# Minibinder variants against Porphyromonas phosphoglycerate mutase

The target is the 2,3-diphosphoglycerate-dependent phosphoglycerate mutase of Porphyromonas.

Target sequence: MKLLLIRHTSVDVKPGLCYGASDVPLRDSFCEEAALVKTRLSGYQIDQAFTSPLSRCKRLAEYCGFPHAVADSRLIERNFGAWEGLEYARINDPQLHLWYDDFVHTRATEGESFMDVVHRTEGFLEELKETIPPPHTSALFTHGGVITALRFLVEHCSLDNILDLQVPYGTVYPLEL

Starting binder, the first template: SLESDIMKFLIMLLLKLRNRKNFLKDAVEKGRADEEFPDGLTVEEVEEMIEEVKEEMMKRLGINKEELEEFIMDFLNR

Predicted starting complex, target first:
């Protein structure tokens, strides 16, 4: 089956803000950015759509013609727990320095590691394989960290290189599952 | 790769220096004579180190200062 991994458009947050599972606003350029995403999708026959329940993904799904995209909490960005809504540079939590030294395995305080995101997205993919016809194409409106986790699971990327992958706003990444 | 490892190190160093700068600024504003950071680094010295790391990152990536901030934000929030 084919997946189209779609990252939401740019967000309107203070530079250096930590967010993932928090519902943050989109920039004024939303309509311009979303139109480009819709154009990138026009060459595909999309049989169904799934979305992160966060508004930045749902609004893009709606704009692209998928107002009934199935919301799934496993598609939410990494939860940064106690760090959510704080500026990274002002966090005094000692766990932050451990996280700087190991972005893959270290959990945010009261939150998730990258590997926690991998595990919940693996569960989503297993369910998709059991319920969606093999010749179908599914659109997944989601976040940068989730796209990175899905690429790691399916493309067998090395953990040493996984965080080097760039996922710009409005990315449409085709993935063969 | 060696270049990828260098960039990860520079990102980690930049983030740690930014945390040190803000911690030091807060301590100075509160009138503390001693700091959690050993060695007695000043805010100015930490700011100079930050700018040096940023210049090196911009050079290696071939990007400007605004693009660097977007790169860091994308790296941090995934």

All structures and binding changes here are computational predictions, not experimental observations.

## Helix 1 and the binder's C-terminal end

N22L+N77L replaces two binder asparagines. N22 hydrogen-bonds to the target's A89 backbone and rests against A89 and R90; N77 hydrogen-bonds to target Y88 and the backbone of L17 and Y19. Predicted affinity declines from the template. The variant cannot be placed reliably on the target. Leucine's inability to form side-chain hydrogen bonds may be responsible, but the mutations' effects cannot be separated.

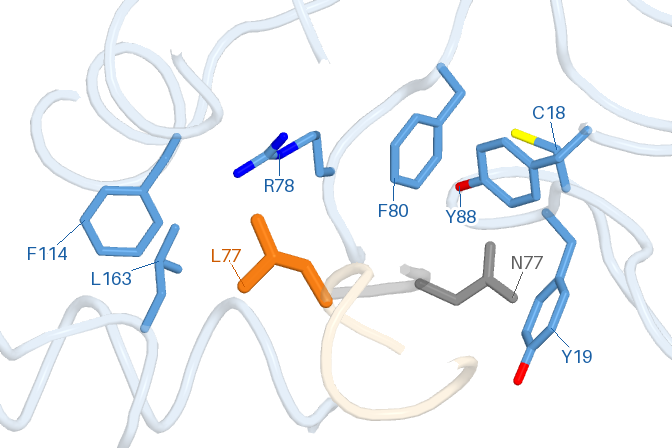
N77L, with the variant laid onto the template's pose, showing the old side chain in gray, the new in orange, and target residues including Y19, F80 and Y88 in blue. These views use one predicted model apiece and draw its polar contacts as dashes; the description keeps to bonds found in a majority of the models.

L15M changes a helix 1 leucine that touches target Y100. The variant's predicted affinity increases greatly, and it becomes the template. M15 reaches both Y88 and Y100 of the target, while binder L76 gains contact with target F103 and binder N77 with Y88. The longer, flexible methionine probably fits between the tyrosines better than branched leucine.

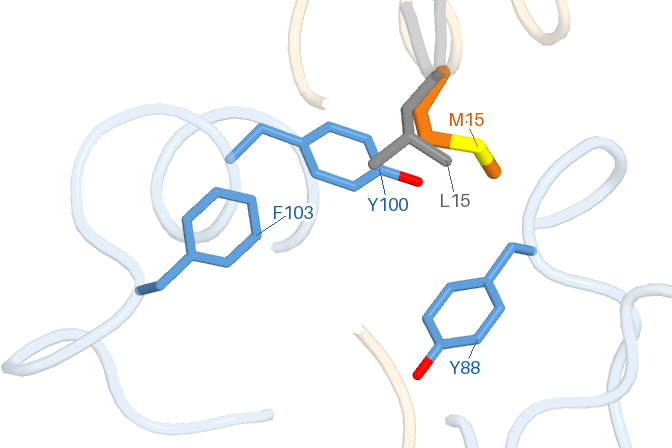
L15M with target Y88, Y100 and F103.

D5Q+R78S alters binder D5, which grazes target D160, and binder R78, which touches target G144 and hydrogen-bonds to T148 and the L163 and L165 backbone. The pair makes for a better predicted binder and is carried forward. Q5 hydrogen-bonds to the D160 backbone, S78 keeps G144 and hydrogen-bonds to target R7, and binder D26 gains a salt bridge with target R90. Either mutation may relieve like-charge repulsion, near D160 or R7 respectively, but neither is tested alone.

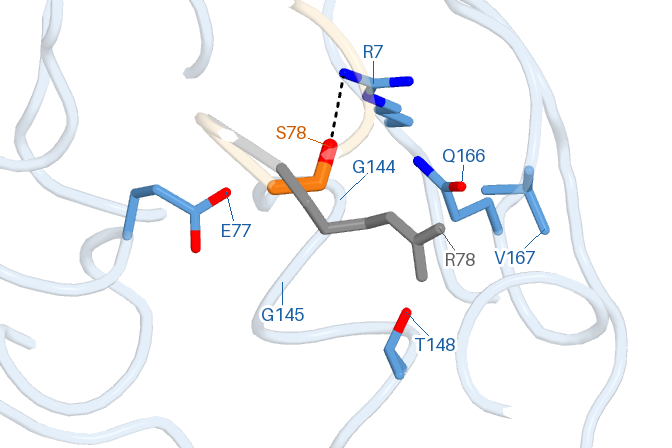
Binder R78S with target R7, G144, G145 and T148.

K8L replaces a helix 1 lysine lying against target L163. With it included, the binder is expected to track the template closely, and K8 stays. L8 adds contact with target I162, but the binder's links to target R90 and R7 disappear, possibly offsetting the gain.

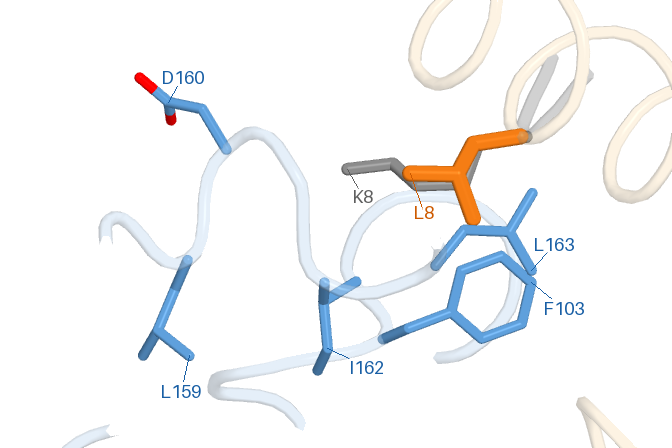
K8L with target D160, I162 and L163.

F23L shrinks a helix 1 residue touching target N92. Should it be adopted, the target is predicted to be held about equally tightly, so the template stands. L23 still meets N92, suggesting that this contact needs no aromatic ring.

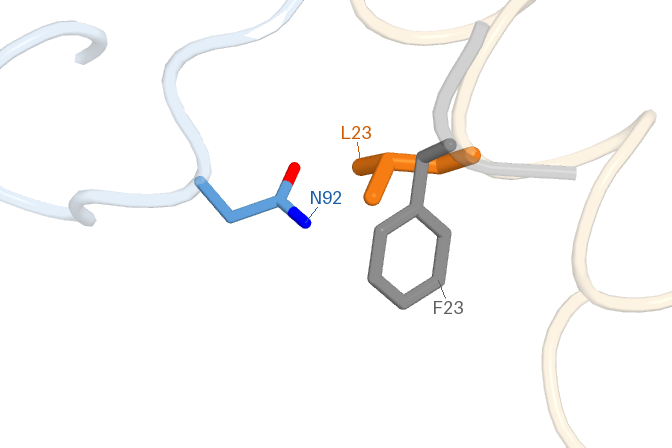
F23L with target N92.

## Around target Y19 and Y88 to R90

N77Y changes the helix 4 asparagine that nestles against target Y19 and Y88, hydrogen-bonding to Y88 and the L17 and Y19 backbone. The change severely hurts predicted binding and is dropped. No dependable bound structure emerges. Tyrosine is probably too large to reproduce the small amide's hydrogen bonds.

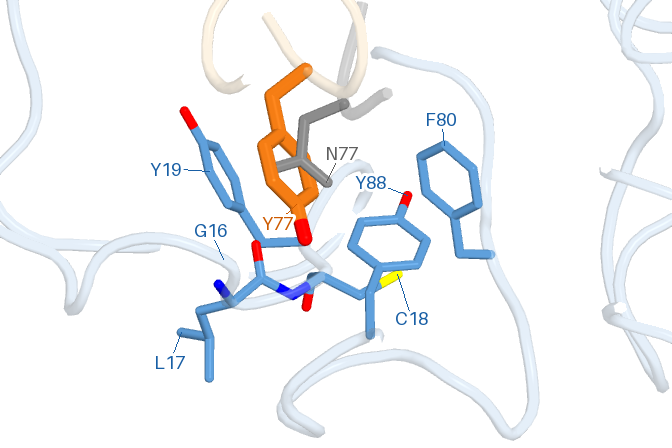
N77Y with target L17, Y19, F80 and Y88.

N22V replaces the helix 1 asparagine that hydrogen-bonds to the target's A89 backbone and touches R90. Computed affinity improves over the template, and the mutation is kept. V22 lies against both A89 and R90, while nearby binder N19 trades hydrogen bonds with target Y100 and the Y88 backbone for one with H97. Compact nonpolar packing seems to serve better here than the original hydrogen bond.

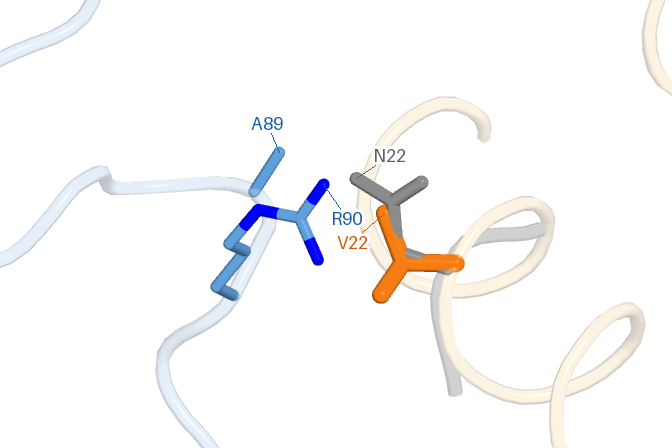
N22V with target A89 and R90.

## The target's D160 to Y169 stretch and its neighbors

K8M removes the binder lysine that, in this template, hydrogen-bonds to the target's D160 backbone and touches L163. The variant's modelled affinity is roughly maintained, and the template is unchanged. M8 contacts target I162 and L163, so nonpolar packing may substitute for the hydrogen bond.

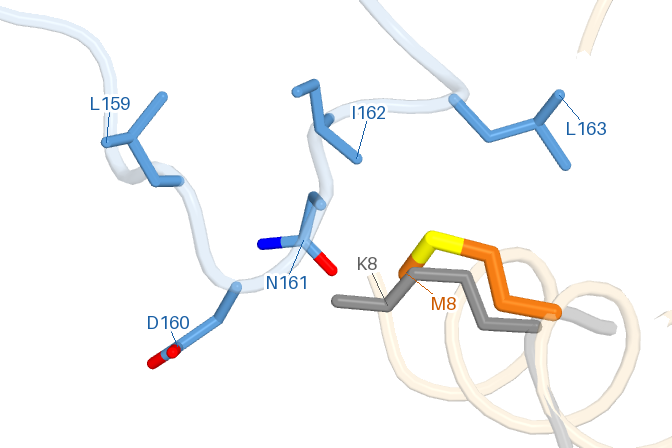
K8M with target D160, I162 and L163.

M12Y+D74S alters helices 1 and 4. Binder M12 touches target Y100, while binder D74 forms a salt bridge with target R7 and a hydrogen bond from its own backbone to Q166. The pair makes for a worse predicted binder and is set aside. Y12 still meets Y100, S74 only hydrogen-bonds to R7, and binder K16 loses its Y100 contact. The cost could come from the missing charge pair, crowding around Y100, or both.

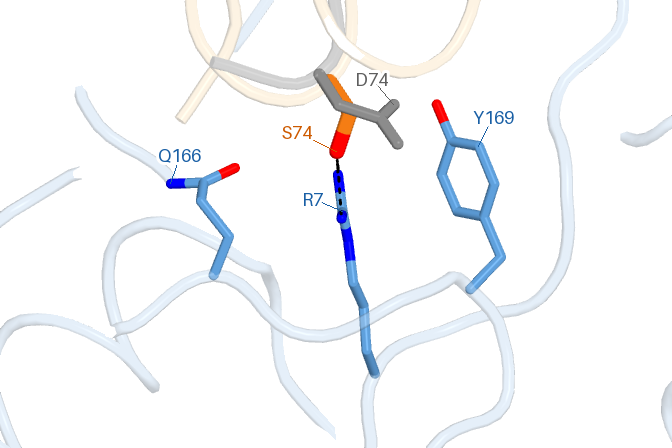
D74S with target R7, Q166 and Y169.

I11W+F75Y enlarges binder I11, which only brushes target F103 and L163, and adds a hydroxyl to binder F75, which sits against F103, L163 and Q166. With both included, the binder is expected to fall far short of the template, which is retained. Its placement on the target becomes uncertain. This largely hydrophobic patch may lack room for tryptophan or disfavor a buried hydroxyl; the pair cannot distinguish these.

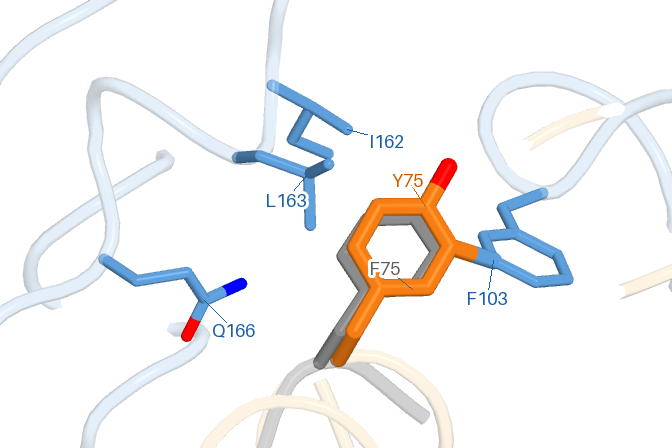
F75Y with target F103, I162, L163 and Q166.

K8I puts a branched side chain in place of the binder lysine contacting the target's D160 backbone and L163. Should it be adopted, the predicted grip is about the same, so K8 remains. I8 touches only L163. Three neutral replacements suggest that the lysine's charge and hydrogen bond matter little.

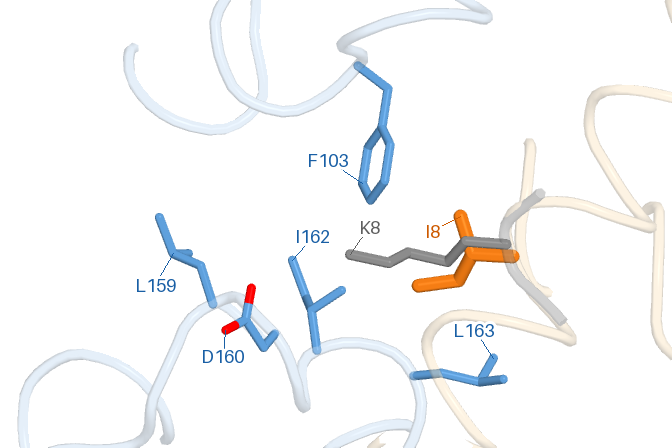
K8I with target F103, D160 and L163.

S4R lengthens an early helix 1 residue that skims target D160, N161, L163 and D164. The change hurts computed binding badly and is discarded. R4 forms a salt bridge with D164, while binder K8 loses its hydrogen bond to D160. Since that bond appears dispensable, the contacts do not explain the drop.

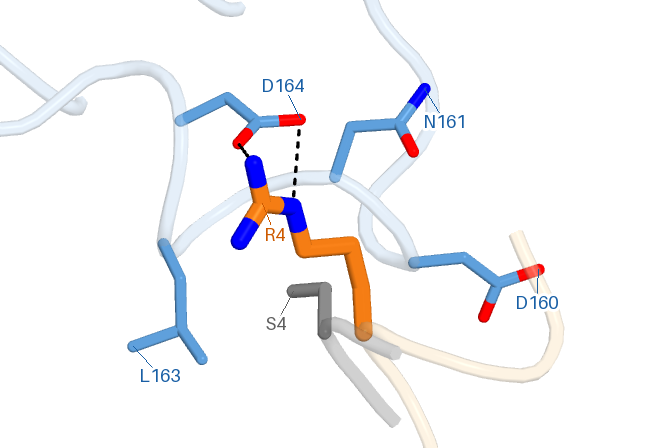
S4R with target D160, N161, L163 and D164.

## The target helices bearing A89 and Y100

V22W puts a large ring where the binder's valine meets target A89 and R90. Predicted affinity declines from the template, and V22 stays. W22 keeps R90 but loses A89, suggesting that it cannot settle as closely as valine.

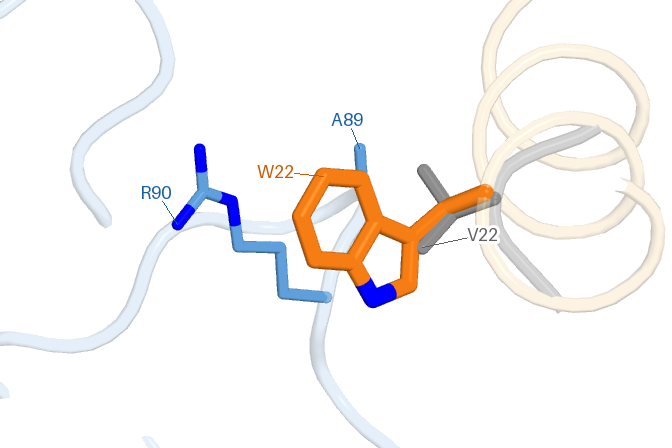
V22W with target A89 and R90.

K16Y replaces a helix 1 lysine that runs along target H97 and Y100 and forms a salt bridge with D101. The variant's computed affinity decreases, and it is not kept. Y16 makes only glancing contact with H97. Lysine probably suits this site because its flexible chain supplies packing while its tip pairs with the carboxylate.

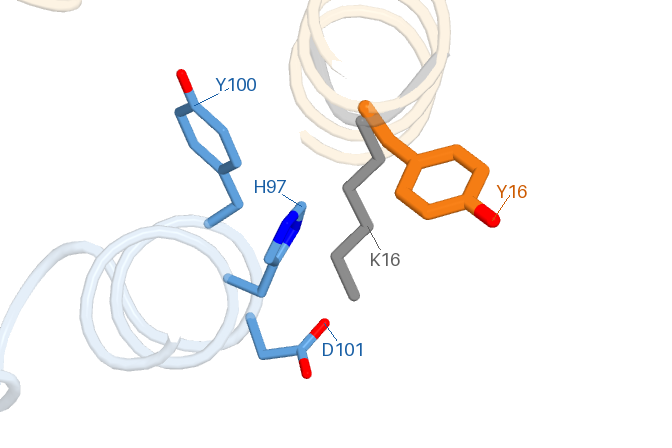
K16Y with target H97, Y100 and D101.

## The aromatic surface around target Y88

N77W substitutes an indole for the binder amide that hydrogen-bonds to target Y88 and the L17 and Y19 backbone. It makes for a far worse predicted binder and is rejected. The model finds no trustworthy bound arrangement. As with tyrosine, excess bulk and lost hydrogen bonds are likely causes.

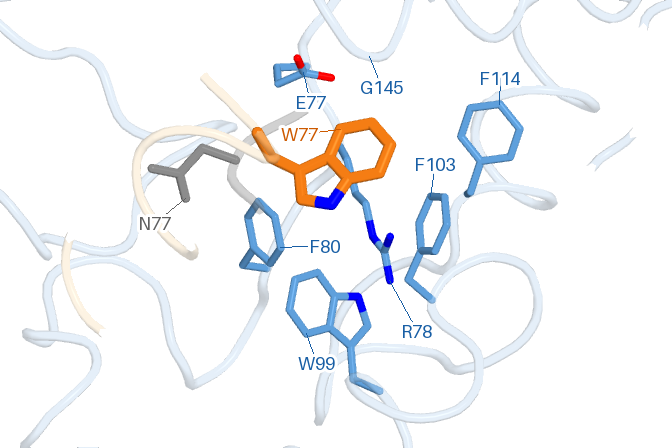
Binder N77W with target E77, R78, F80, W99 and F103.

N77V exchanges the same amide, with its bonds to target L17, Y19 and Y88, for a small nonpolar group. As long as it is included, the binder is expected to underperform the template by a wide margin, so N77 stays. V77 touches target Y19 and E77 but makes none of those hydrogen bonds. A large loss without added bulk points to the polar network as what matters.

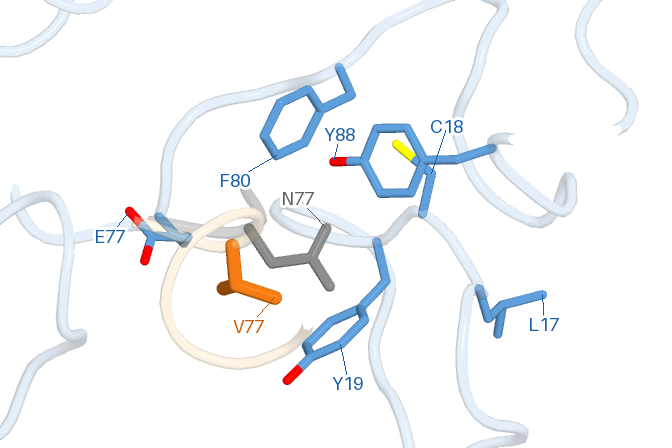
Binder N77V with target L17, Y19, E77 and Y88.

M15I replaces the binder methionine spanning target Y88 and Y100. Should it be adopted, the target is predicted to be held much more weakly, and M15 is retained. I15 reaches only Y100, and binder M73 also loses contact with Y88. Isoleucine, like the original leucine, appears too short to bridge the two rings.

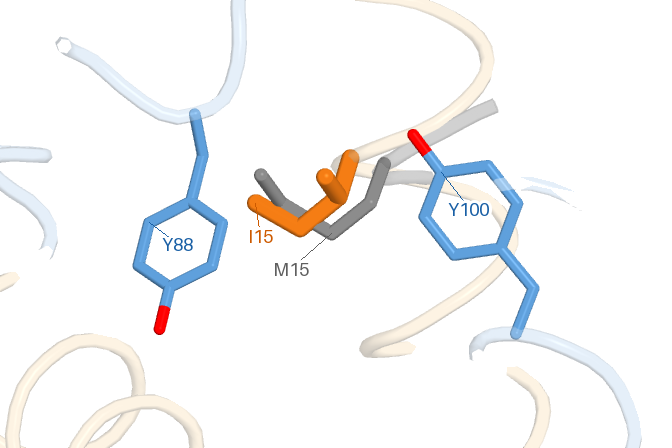
M15I with target Y88 and Y100.

## The whole interface

The best design carries D5Q+L15M+N22V+R78S. Its predicted binding is far better than the starting binder's, and its interface is modelled with confidence.

Final sequence: SLESQIMKFLIMLLMKLRNRKVFLKDAVEKGRADEEFPDGLTVEEVEEMIEEVKEEMMKRLGINKEELEEFIMDFLNS

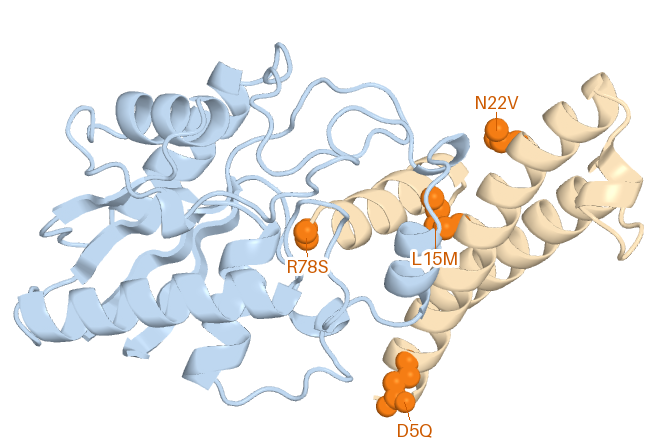
The final complex, with the target in pale blue, the binder in pale orange, and side chains that differ from the start as orange spheres.

The predictions most clearly favor methionine at binder position 15, spanning target Y88 and Y100, and asparagine at 77, hydrogen-bonding to target Y88 and the L17 and Y19 backbone. They also favor lysine at 16, opposite target D101, and a compact valine at 22, against target A89 and R90. Paired mutations give less specific support to binder Q5 with S78, M12 with D74, and I11 with F75.

Binder position 8 tolerates leucine, methionine or isoleucine, and position 23 tolerates leucine. The predictions disfavor branched residues at 15, aromatic or nonpolar replacements at 77, large rings at 16 and 22, and arginine at 4, even though it adds a salt bridge.